Interviewer: A histidine on a strand beside the first helix marks this site on our target, tRNA-specific adenosine deaminase.

The target sequence is: MTDELFMHEALALAKKANENNEVPIGAVLVKENEIVGHGFNEPITLNDPTAHAEILALRNAAKRVGNYRLVDTTLYVTLEPCAMCVGAMIQARIKRLVFGAFDPRAGAVESVFQLLNEPRLNHRIVWTSGVIAEACAEPLKAFFRARR

The starting minibinder is: DFADIDWEKEDEVTAQNKLATAIAKLLEESKSDEEAVERLEKHQKVQREILKKAVERAEKSGDSKKAKRLKRSQSTTEEMFEFIIALAKERAKQ

Predicted complex (target, then binder):
Amino acid sequence: MTDELFMHEALALAKKANENNEVPIGAVLVKENEIVGHGFNEPITLNDPTAHAEILALRNAAKRVGNYRLVDTTLYVTLEPCAMCVGAMIQARIKRLVFGAFDPRAGAVESVFQLLNEPRLNHRIVWTSGVIAEACAEPLKAFFRARR
Amino acid sequence: DFADIDWEKEDEVTAQNKLATAIAKLLEESKSDEEAVERLEKHQKVQREILKKAVERAEKSGDSKKAKRLKRSQSTTEEMFEFIIALAKERAKQ
């Protein structure tokens, strides 16, 4: 039940992104059942092409704990990470990834690429996909439908 | 811990994160899904009353920004409890 709980929290952050006319994606980073970092999608708001929910959650956590290495953490994100965010997770040394909706256009875990399966990387991230996937997908579908 | 949530002094996201953390600890400590439901329903009632009183204090003081923030916290708190209680009840049937 804790995966669903923390993904629901990430989804609440995705709705904040939507309120700012950003693609509704949210993320939380958890260590020992404590949220240590959070973020939601802000590339338009911040004029920053790297300001994805995952990147902001990792930065938020790193500042709070005083270390760029975020060992023994789990990242919850409402949409399958892109290649940039997978790279950031590897650099941060997170232990586990949990994502909701799949991204057939840019997903780098299961959809377009399978970057976490590369054996030559020095860090292994385990993952779980599809946690409350329909609930995570609905804000995305609504966002793009309203902007056709 | 639920007692660590200061709805009136903390920003909305920090308080919401503490709520999720407190619920996660409750779930870890519960011996069964039935026990989790009972404890979650009890804490839902307590947090509902705390937030109701906090909103009333903010309205009485004329702090409209604080009252609006706390009303959002009321809504998000109820949604979180309803979601996790429903999930725990479904698991208890299995």

How do they meet?

Designer: Binder helices 1 and 3 lie against that target helix, and helix 1 also reaches target N33, E34, I35 and the histidine, H38. All structures and outcomes here are computed predictions, untested by experiment.

Interviewer: The first round is T21N, in helix 1. The threonine rests against target E34 and hydrogen-bonds to the I35 backbone. Is binding diminished in this variant?

Designer: No, it is predicted to be enhanced, and this becomes the working design. Asparagine keeps both interactions and also packs against target I35, which probably outweighs binder A24 losing touch with target N33.

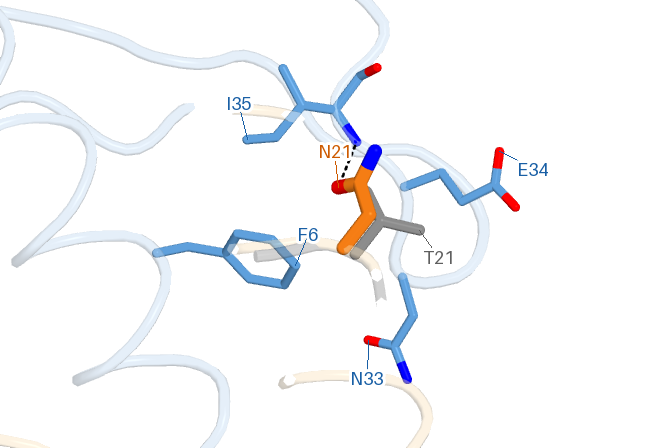
T21N beside target F6, N33, E34 and I35, with the old side chain gray, the new one orange and target residues blue. Only one of the repeated predictions is pictured each time, with dashes for its possible hydrogen bonds; the discussion ignores those that don't recur across predictions.

Interviewer: Binder A24 touches target F6, while I84 and L87 in helix 3 meet target M1, with L87 also reaching E4. Could A24S, I84Y and L87M weaken the interaction?

Designer: Yes, they likely weaken it greatly, so they are dropped. No reliable bound arrangement emerges, leaving no contacts to explain why.

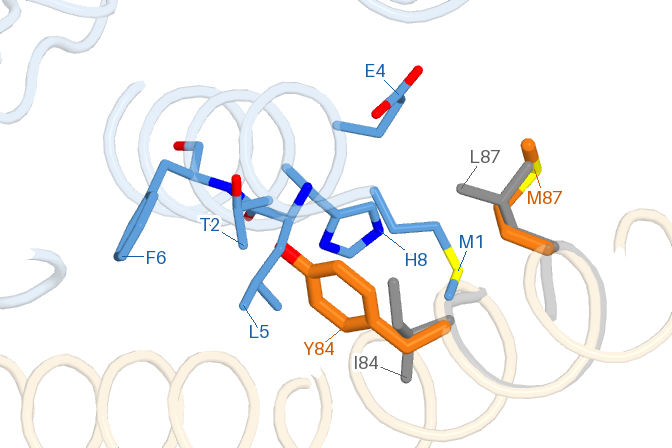
L87M and I84Y laid onto the earlier design's pose, near target M1, E4 and L5.

Interviewer: Binder R91, late in helix 3, also leans on target M1. What happens with R91L?

Designer: Predicted binding deteriorates, and arginine stays. Leucine still meets target M1, so the contacts don't explain the loss.

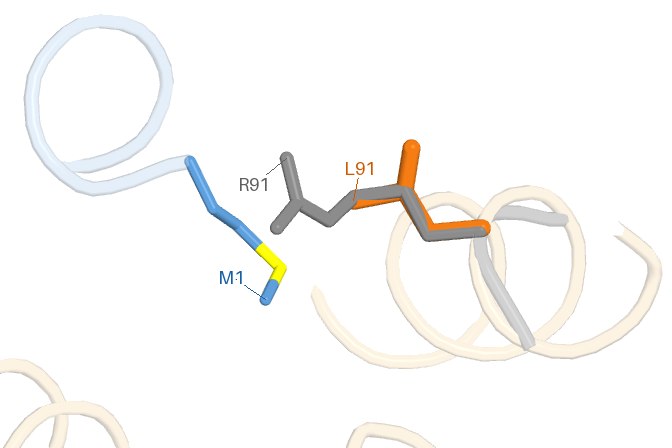
R91L beside target M1.

Interviewer: Binder E79, in helix 3, only grazes target H8 and K15. Evaluate E79D: better, worse or equivalent?

Designer: Equivalent, as modelled, so glutamate stays. The shorter acid just brushes target H8, suggesting that little depends on this position.

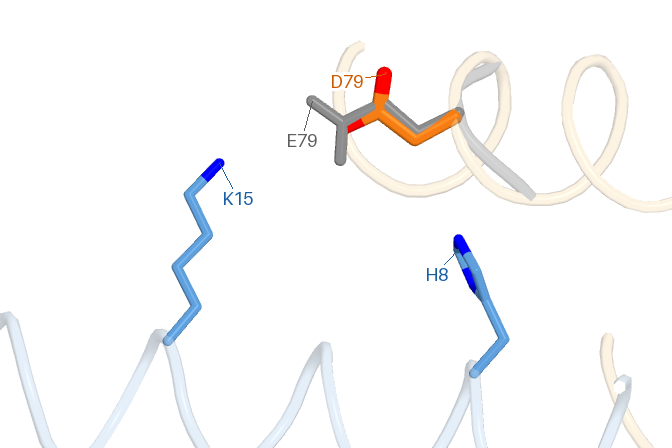
E79D near target H8 and K15.

Interviewer: Next come V13S, N21L and M80S. The valine contacts target L13, K16 and H38; the asparagine, target E34 and I35; the methionine, target L5, H8 and E9. Their effect on binding?

Designer: Negative, by prediction, and none is kept. Both serines hardly reach the target, and leucine trades the backbone hydrogen bond for contact with target N33. Binder E12 also loses its salt bridge to target K16, and binder N17 its hydrogen bond to target H38. Any of these losses could contribute.

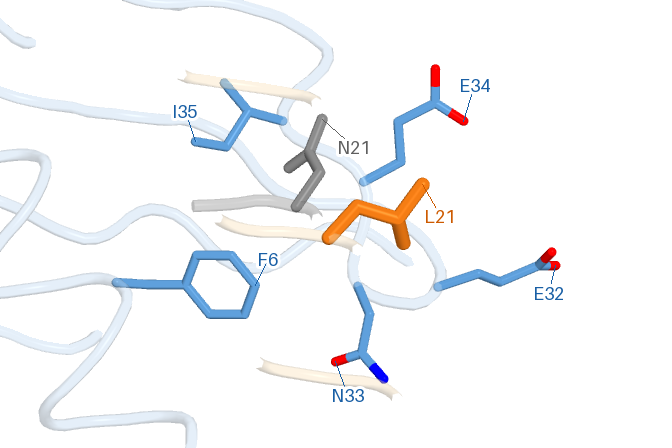
N21L near target F6, N33, E34 and I35.

Interviewer: Binder A20 touches target E9, binder E28 hydrogen-bonds to target N33, and binder F83 lies against target E4, H8 and I132. Is binding diminished with A20V, E28L and F83N?

Designer: No, it is computed to be enhanced, and all three join the working design. Valine reaches target L5, F6, E9 and I35, leucine rests on target N33, and asparagine hydrogen-bonds to target H8, though binder I84 leaves target M1. Valine plausibly fills a mostly hydrophobic space between helix and strand, but the credit can't be divided.

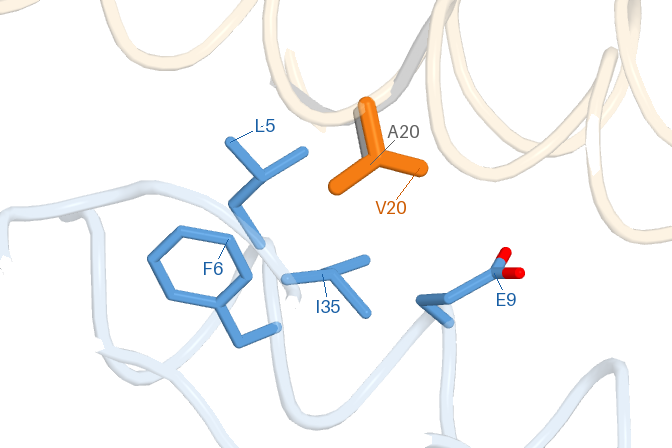
A20V among target L5, F6, E9 and I35.

Interviewer: Binder N21 still contacts target E34 and bonds to the I35 backbone. Could N21L alone weaken the interaction?

Designer: Yes, severely, in the prediction, so asparagine stays. Leucine touches target N33 and E34, but its side chain cannot hydrogen-bond. Binder E12 loses its bridge to target K16, and binder V13 loses target L13 and K16. The bond that threonine and asparagine both make may hold helix 1 in position.

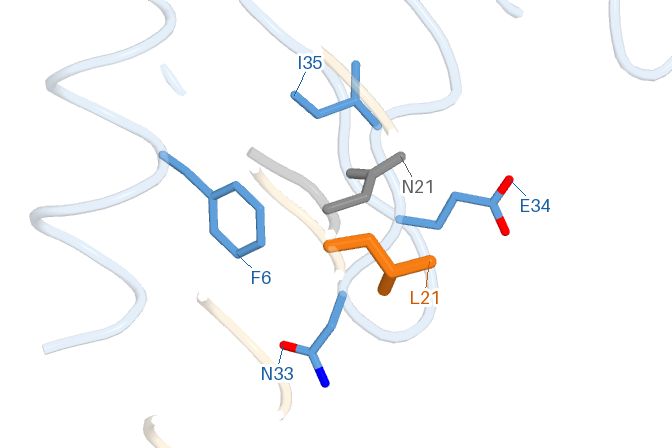
N21L beside target F6, N33, E34 and I35.

Interviewer: Binder L28 sits on target N33, and binder I84 now on target L5. What happens with L28I and I84R?

Designer: Modelled binding deteriorates sharply, and both are discarded. The binder cannot be placed with confidence. A charge beside target L5 could be costly, but that is conjecture.

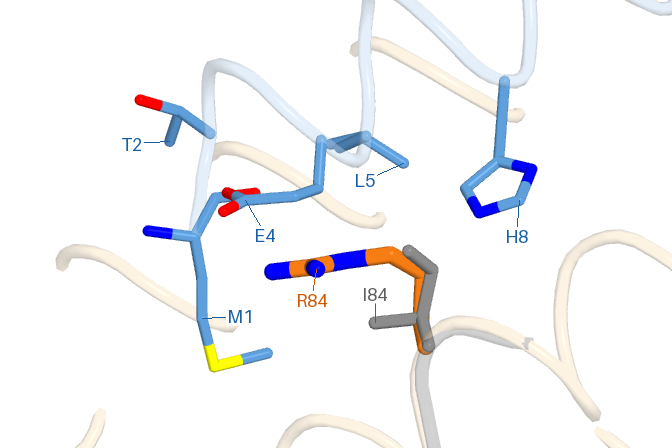
I84R laid onto the earlier design's pose, near target M1, L5 and H8.

Interviewer: In helix 1, Q16 hydrogen-bonds to target E9, while N17 touches target I35 and bonds to H38. Evaluate Q16E with N17V: better, worse or equivalent?

Designer: A better binder, by prediction, and both enter the working design. Glutamate forms a salt bridge with target K16, despite lying against the like-charged E9. Valine gives target I35 and H38 a nonpolar surface. Binder N21 regains packing with target I35, and binder A24 gains a backbone hydrogen bond to target N33, which binder L28 leaves. Binder R72 no longer sits near the like charge of target K16. Either change could drive the gain.

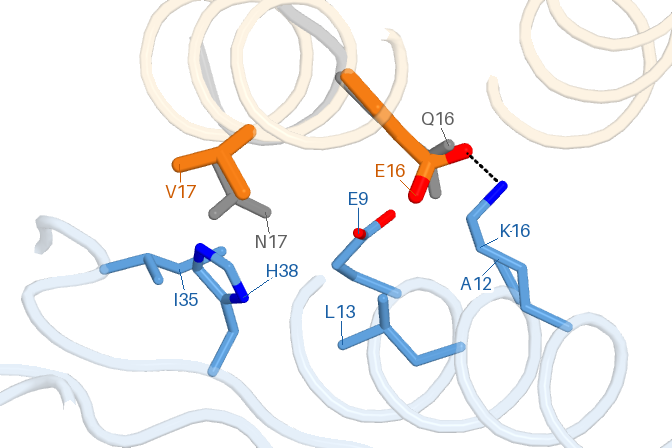
N17V and Q16E near target E9, K16, I35 and H38.

Interviewer: Binder V13 nestles against target L13, K16 and H38, and binder M80 against target L5, H8 and E9. What's the effect of V13I with M80R?

Designer: Negative, as computed, so neither stays. Isoleucine adds target F40, and arginine pairs with target E9 but gives up methionine's packing. Binder E16 slips off target E9, binder N83 loses its bond to target H8, and binder E79 loses a salt bridge it has by now with target K15. The losses seem to outweigh the additions.

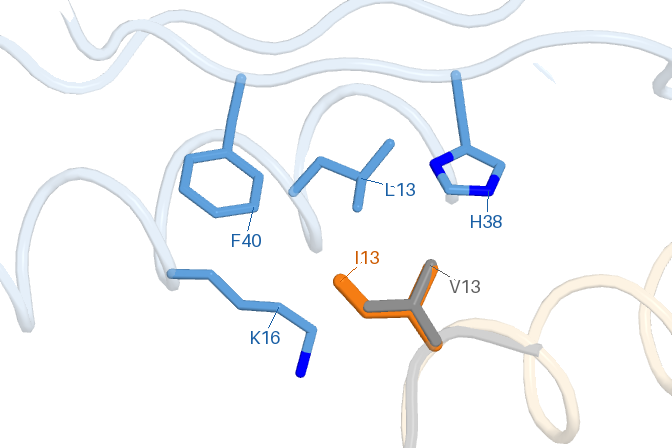
V13I among target L13, K16, H38 and F40.

Interviewer: The working design has that E79 bridge, and its R91 touches target M1. Is binding diminished with E79A and R91K?

Designer: No, it is predicted to stay about level, and the working design is unchanged. Alanine makes no lasting contact and lysine only skims target M1, so the bridge looks dispensable. Since leucine fared worse at 91, a positive or polar side chain may matter there more than the contact.

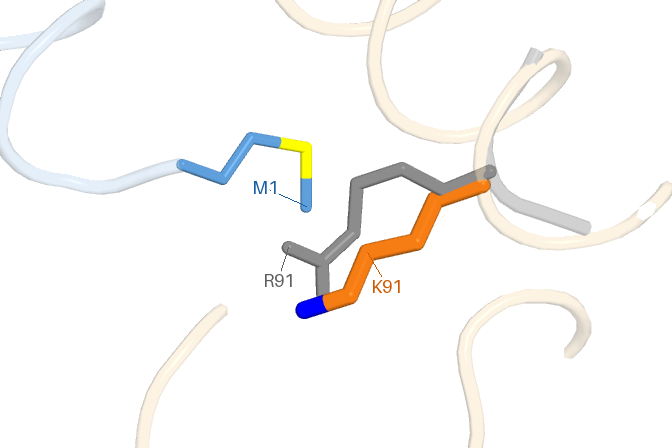
R91K beside target M1.

Interviewer: Binder E12 and E16 both pair with target K16, E16 also touches target E9, and binder I84 meets target L5. Could E12D, E16N and I84K weaken the interaction?

Designer: Yes, a large weakening is expected, and they are dropped. Aspartate keeps its bridge, but asparagine merely brushes target E9. Lysine still meets target L5, while binder M80 loses target L5 and H8, and binder R72 again nears target K16. Poorer charge pairing and disturbed helix 3 packing are both plausible causes.

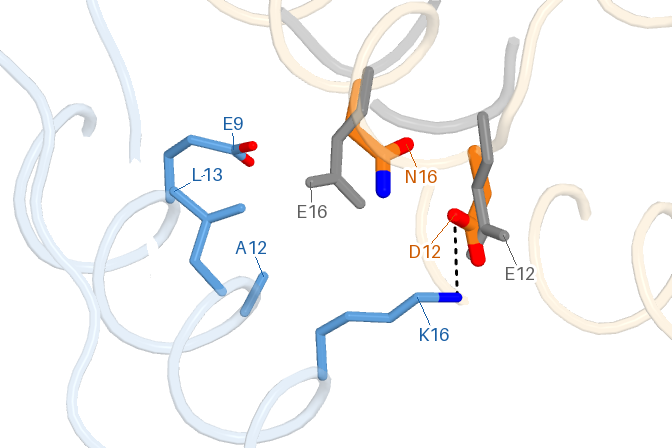
E16N and E12D near target E9, A12, L13 and K16.

Interviewer: Binder I23, in helix 1, also rests on target L5. What happens with I23F?

Designer: Predicted binding falls steeply, so isoleucine stays. The ring still touches target L5 and binder I84 gains target M1, but binder M80 loses target L5 and H8, and binder E79 its bridge. The extra bulk probably displaces helix 3.

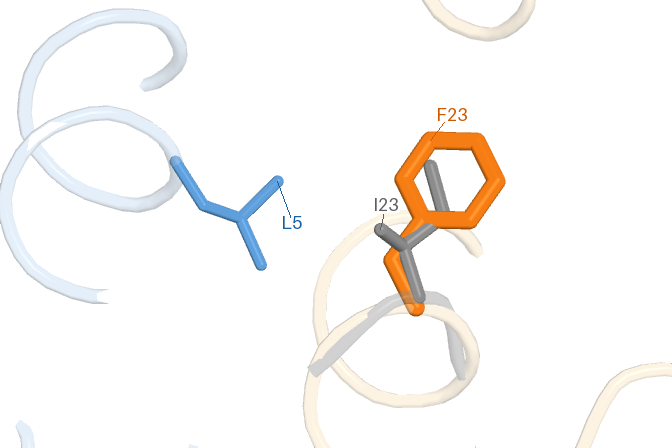
I23F beside target L5.

Interviewer: Binder L27 covers target M1, and binder E12 and E16 bridge to target K16. Evaluate E12Q, E16D and L27S: better, worse or equivalent?

Designer: Much worse, as modelled, and none is kept. Neutral glutamine scarcely reaches target K16, the shorter aspartate stays near target E9 with no compensating bridge, and serine lets go of target M1, as does binder A88. Binder N83 also loses its hydrogen bond. A new bridge from binder R72 to target E19 apparently cannot compensate.

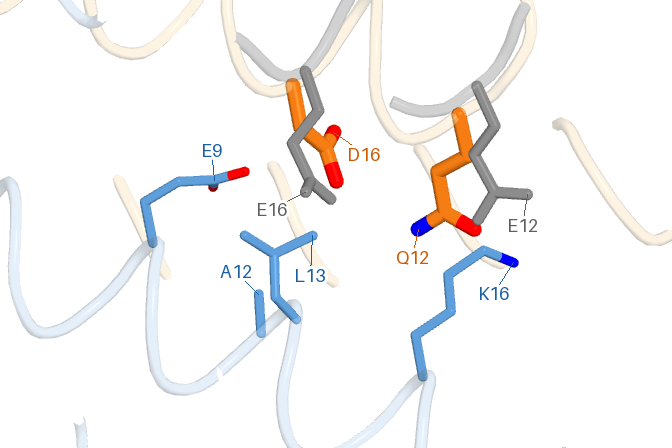
E16D and E12Q near target E9, A12, L13 and K16.

Interviewer: Binder M80 spans target L5, H8 and E9, and binder L87 contacts target M1 and E4. What's the effect of M80V with L87F?

Designer: Negative, by prediction, so the working design stands. Phenylalanine keeps leucine's partners, while valine only grazes target L5. Lost reach at 80 would fit, though the ring may contribute.

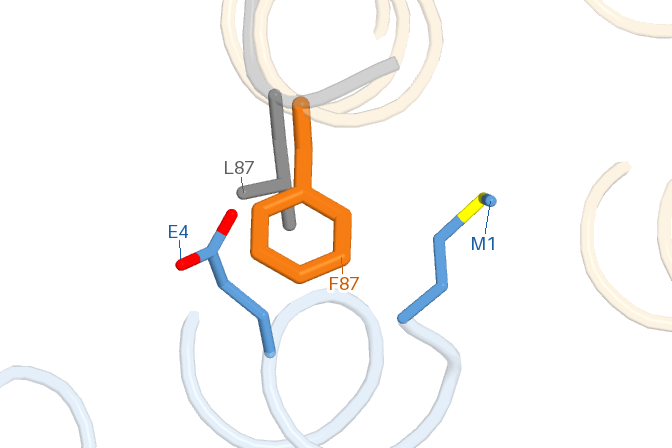
L87F beside target M1 and E4.

Interviewer: Binder A24 touches target F6 and has a backbone bond to target N33, binder N83 bonds to target H8, and binder A88 meets target M1. Is binding diminished with A24T, N83L and A88F?

Designer: Yes, greatly, in the prediction, and all are discarded. Threonine contacts target F6 and N33, and leucine target H8, but both hydrogen bonds are gone. Phenylalanine hardly meets target M1, which binder L27 loses, and binder I84 leaves target L5. Enlarging the alanines may spoil a close fit.

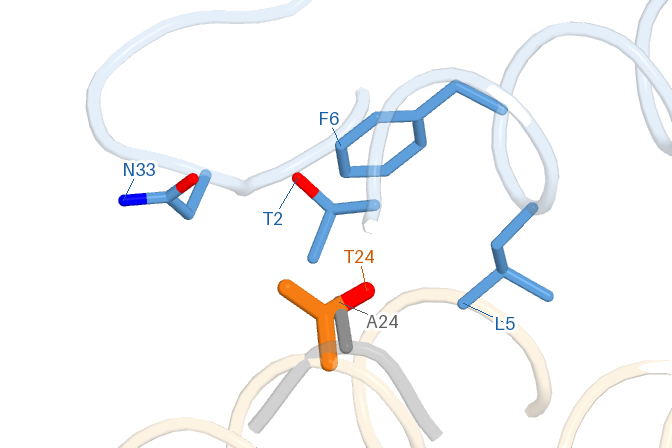
A24T among target T2, L5, F6 and N33.

Interviewer: Binder V17 lies on target I35 and H38, and binder A24 by target F6 and N33. Could V17Y and A24M weaken the interaction?

Designer: Yes, they are expected to weaken it greatly, so neither is kept. Tyrosine adds target R64 and a hydrogen bond to H38, and methionine reaches target T2, L5, F6 and N33. Yet binder E16 and N21 lose their packing against target E9 and I35, respectively. Larger side chains may gain contacts while unseating their neighbours.

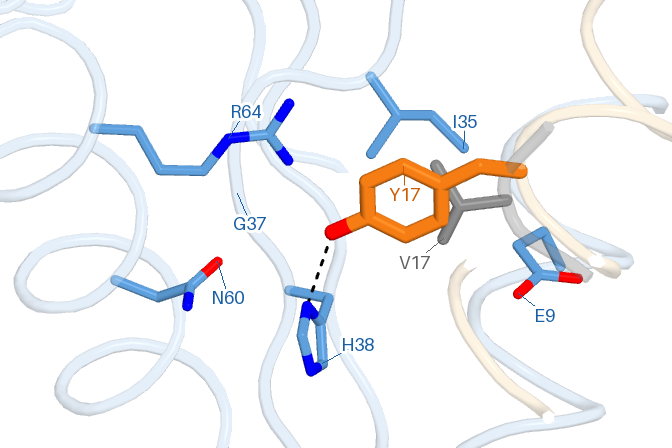
V17Y near target I35, H38 and R64.

Interviewer: Which design comes out best overall?

Designer: The one carrying Q16E, N17V, A20V, T21N, E28L and F83N. It is predicted to bind far better than the start, with a confidently modelled interface.

Its sequence is: DFADIDWEKEDEVTAEVKLVNAIAKLLLESKSDEEAVERLEKHQKVQREILKKAVERAEKSGDSKKAKRLKRSQSTTEEMFENIIALAKERAKQ

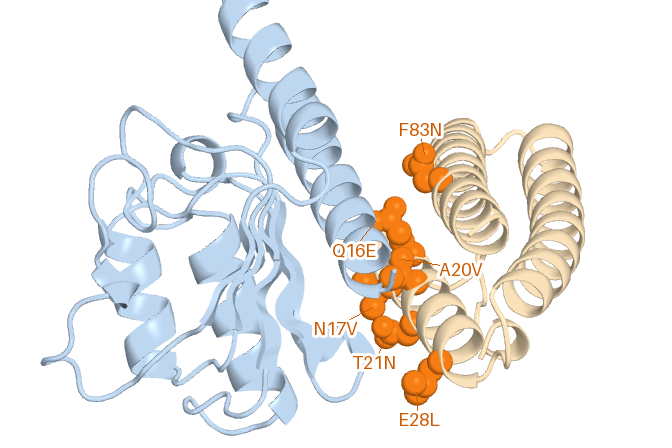
The final complex, with the target pale blue, the binder pale orange and side chains that differ from the start as orange spheres.

Interviewer: What does this target want from a binder?

Designer: Along helix 1, the predictions favor compact nonpolar side chains: valines at 13, 17 and 20 over target L13, H38, I35 and F6, isoleucine at 23 on target L5, and alanine at 24. They favor asparagine at 21 for the target I35 backbone, and glutamates at 12 and 16 for target K16.

On helix 3, they favor methionine at 80 and isoleucine at 84 against target L5, and asparagine at 83 for target H8. Binder L27, L87, A88 and R91 surround target M1, while binder position 79 seems tolerant.

The clearest things to avoid are leucine at 21 or 91 and phenylalanine at 23, each predicted to hurt alone. Enlarging binder A24, replacing M80, or putting tyrosine or a positive charge at 84 also looks unfavorable, though that evidence comes only from combined changes.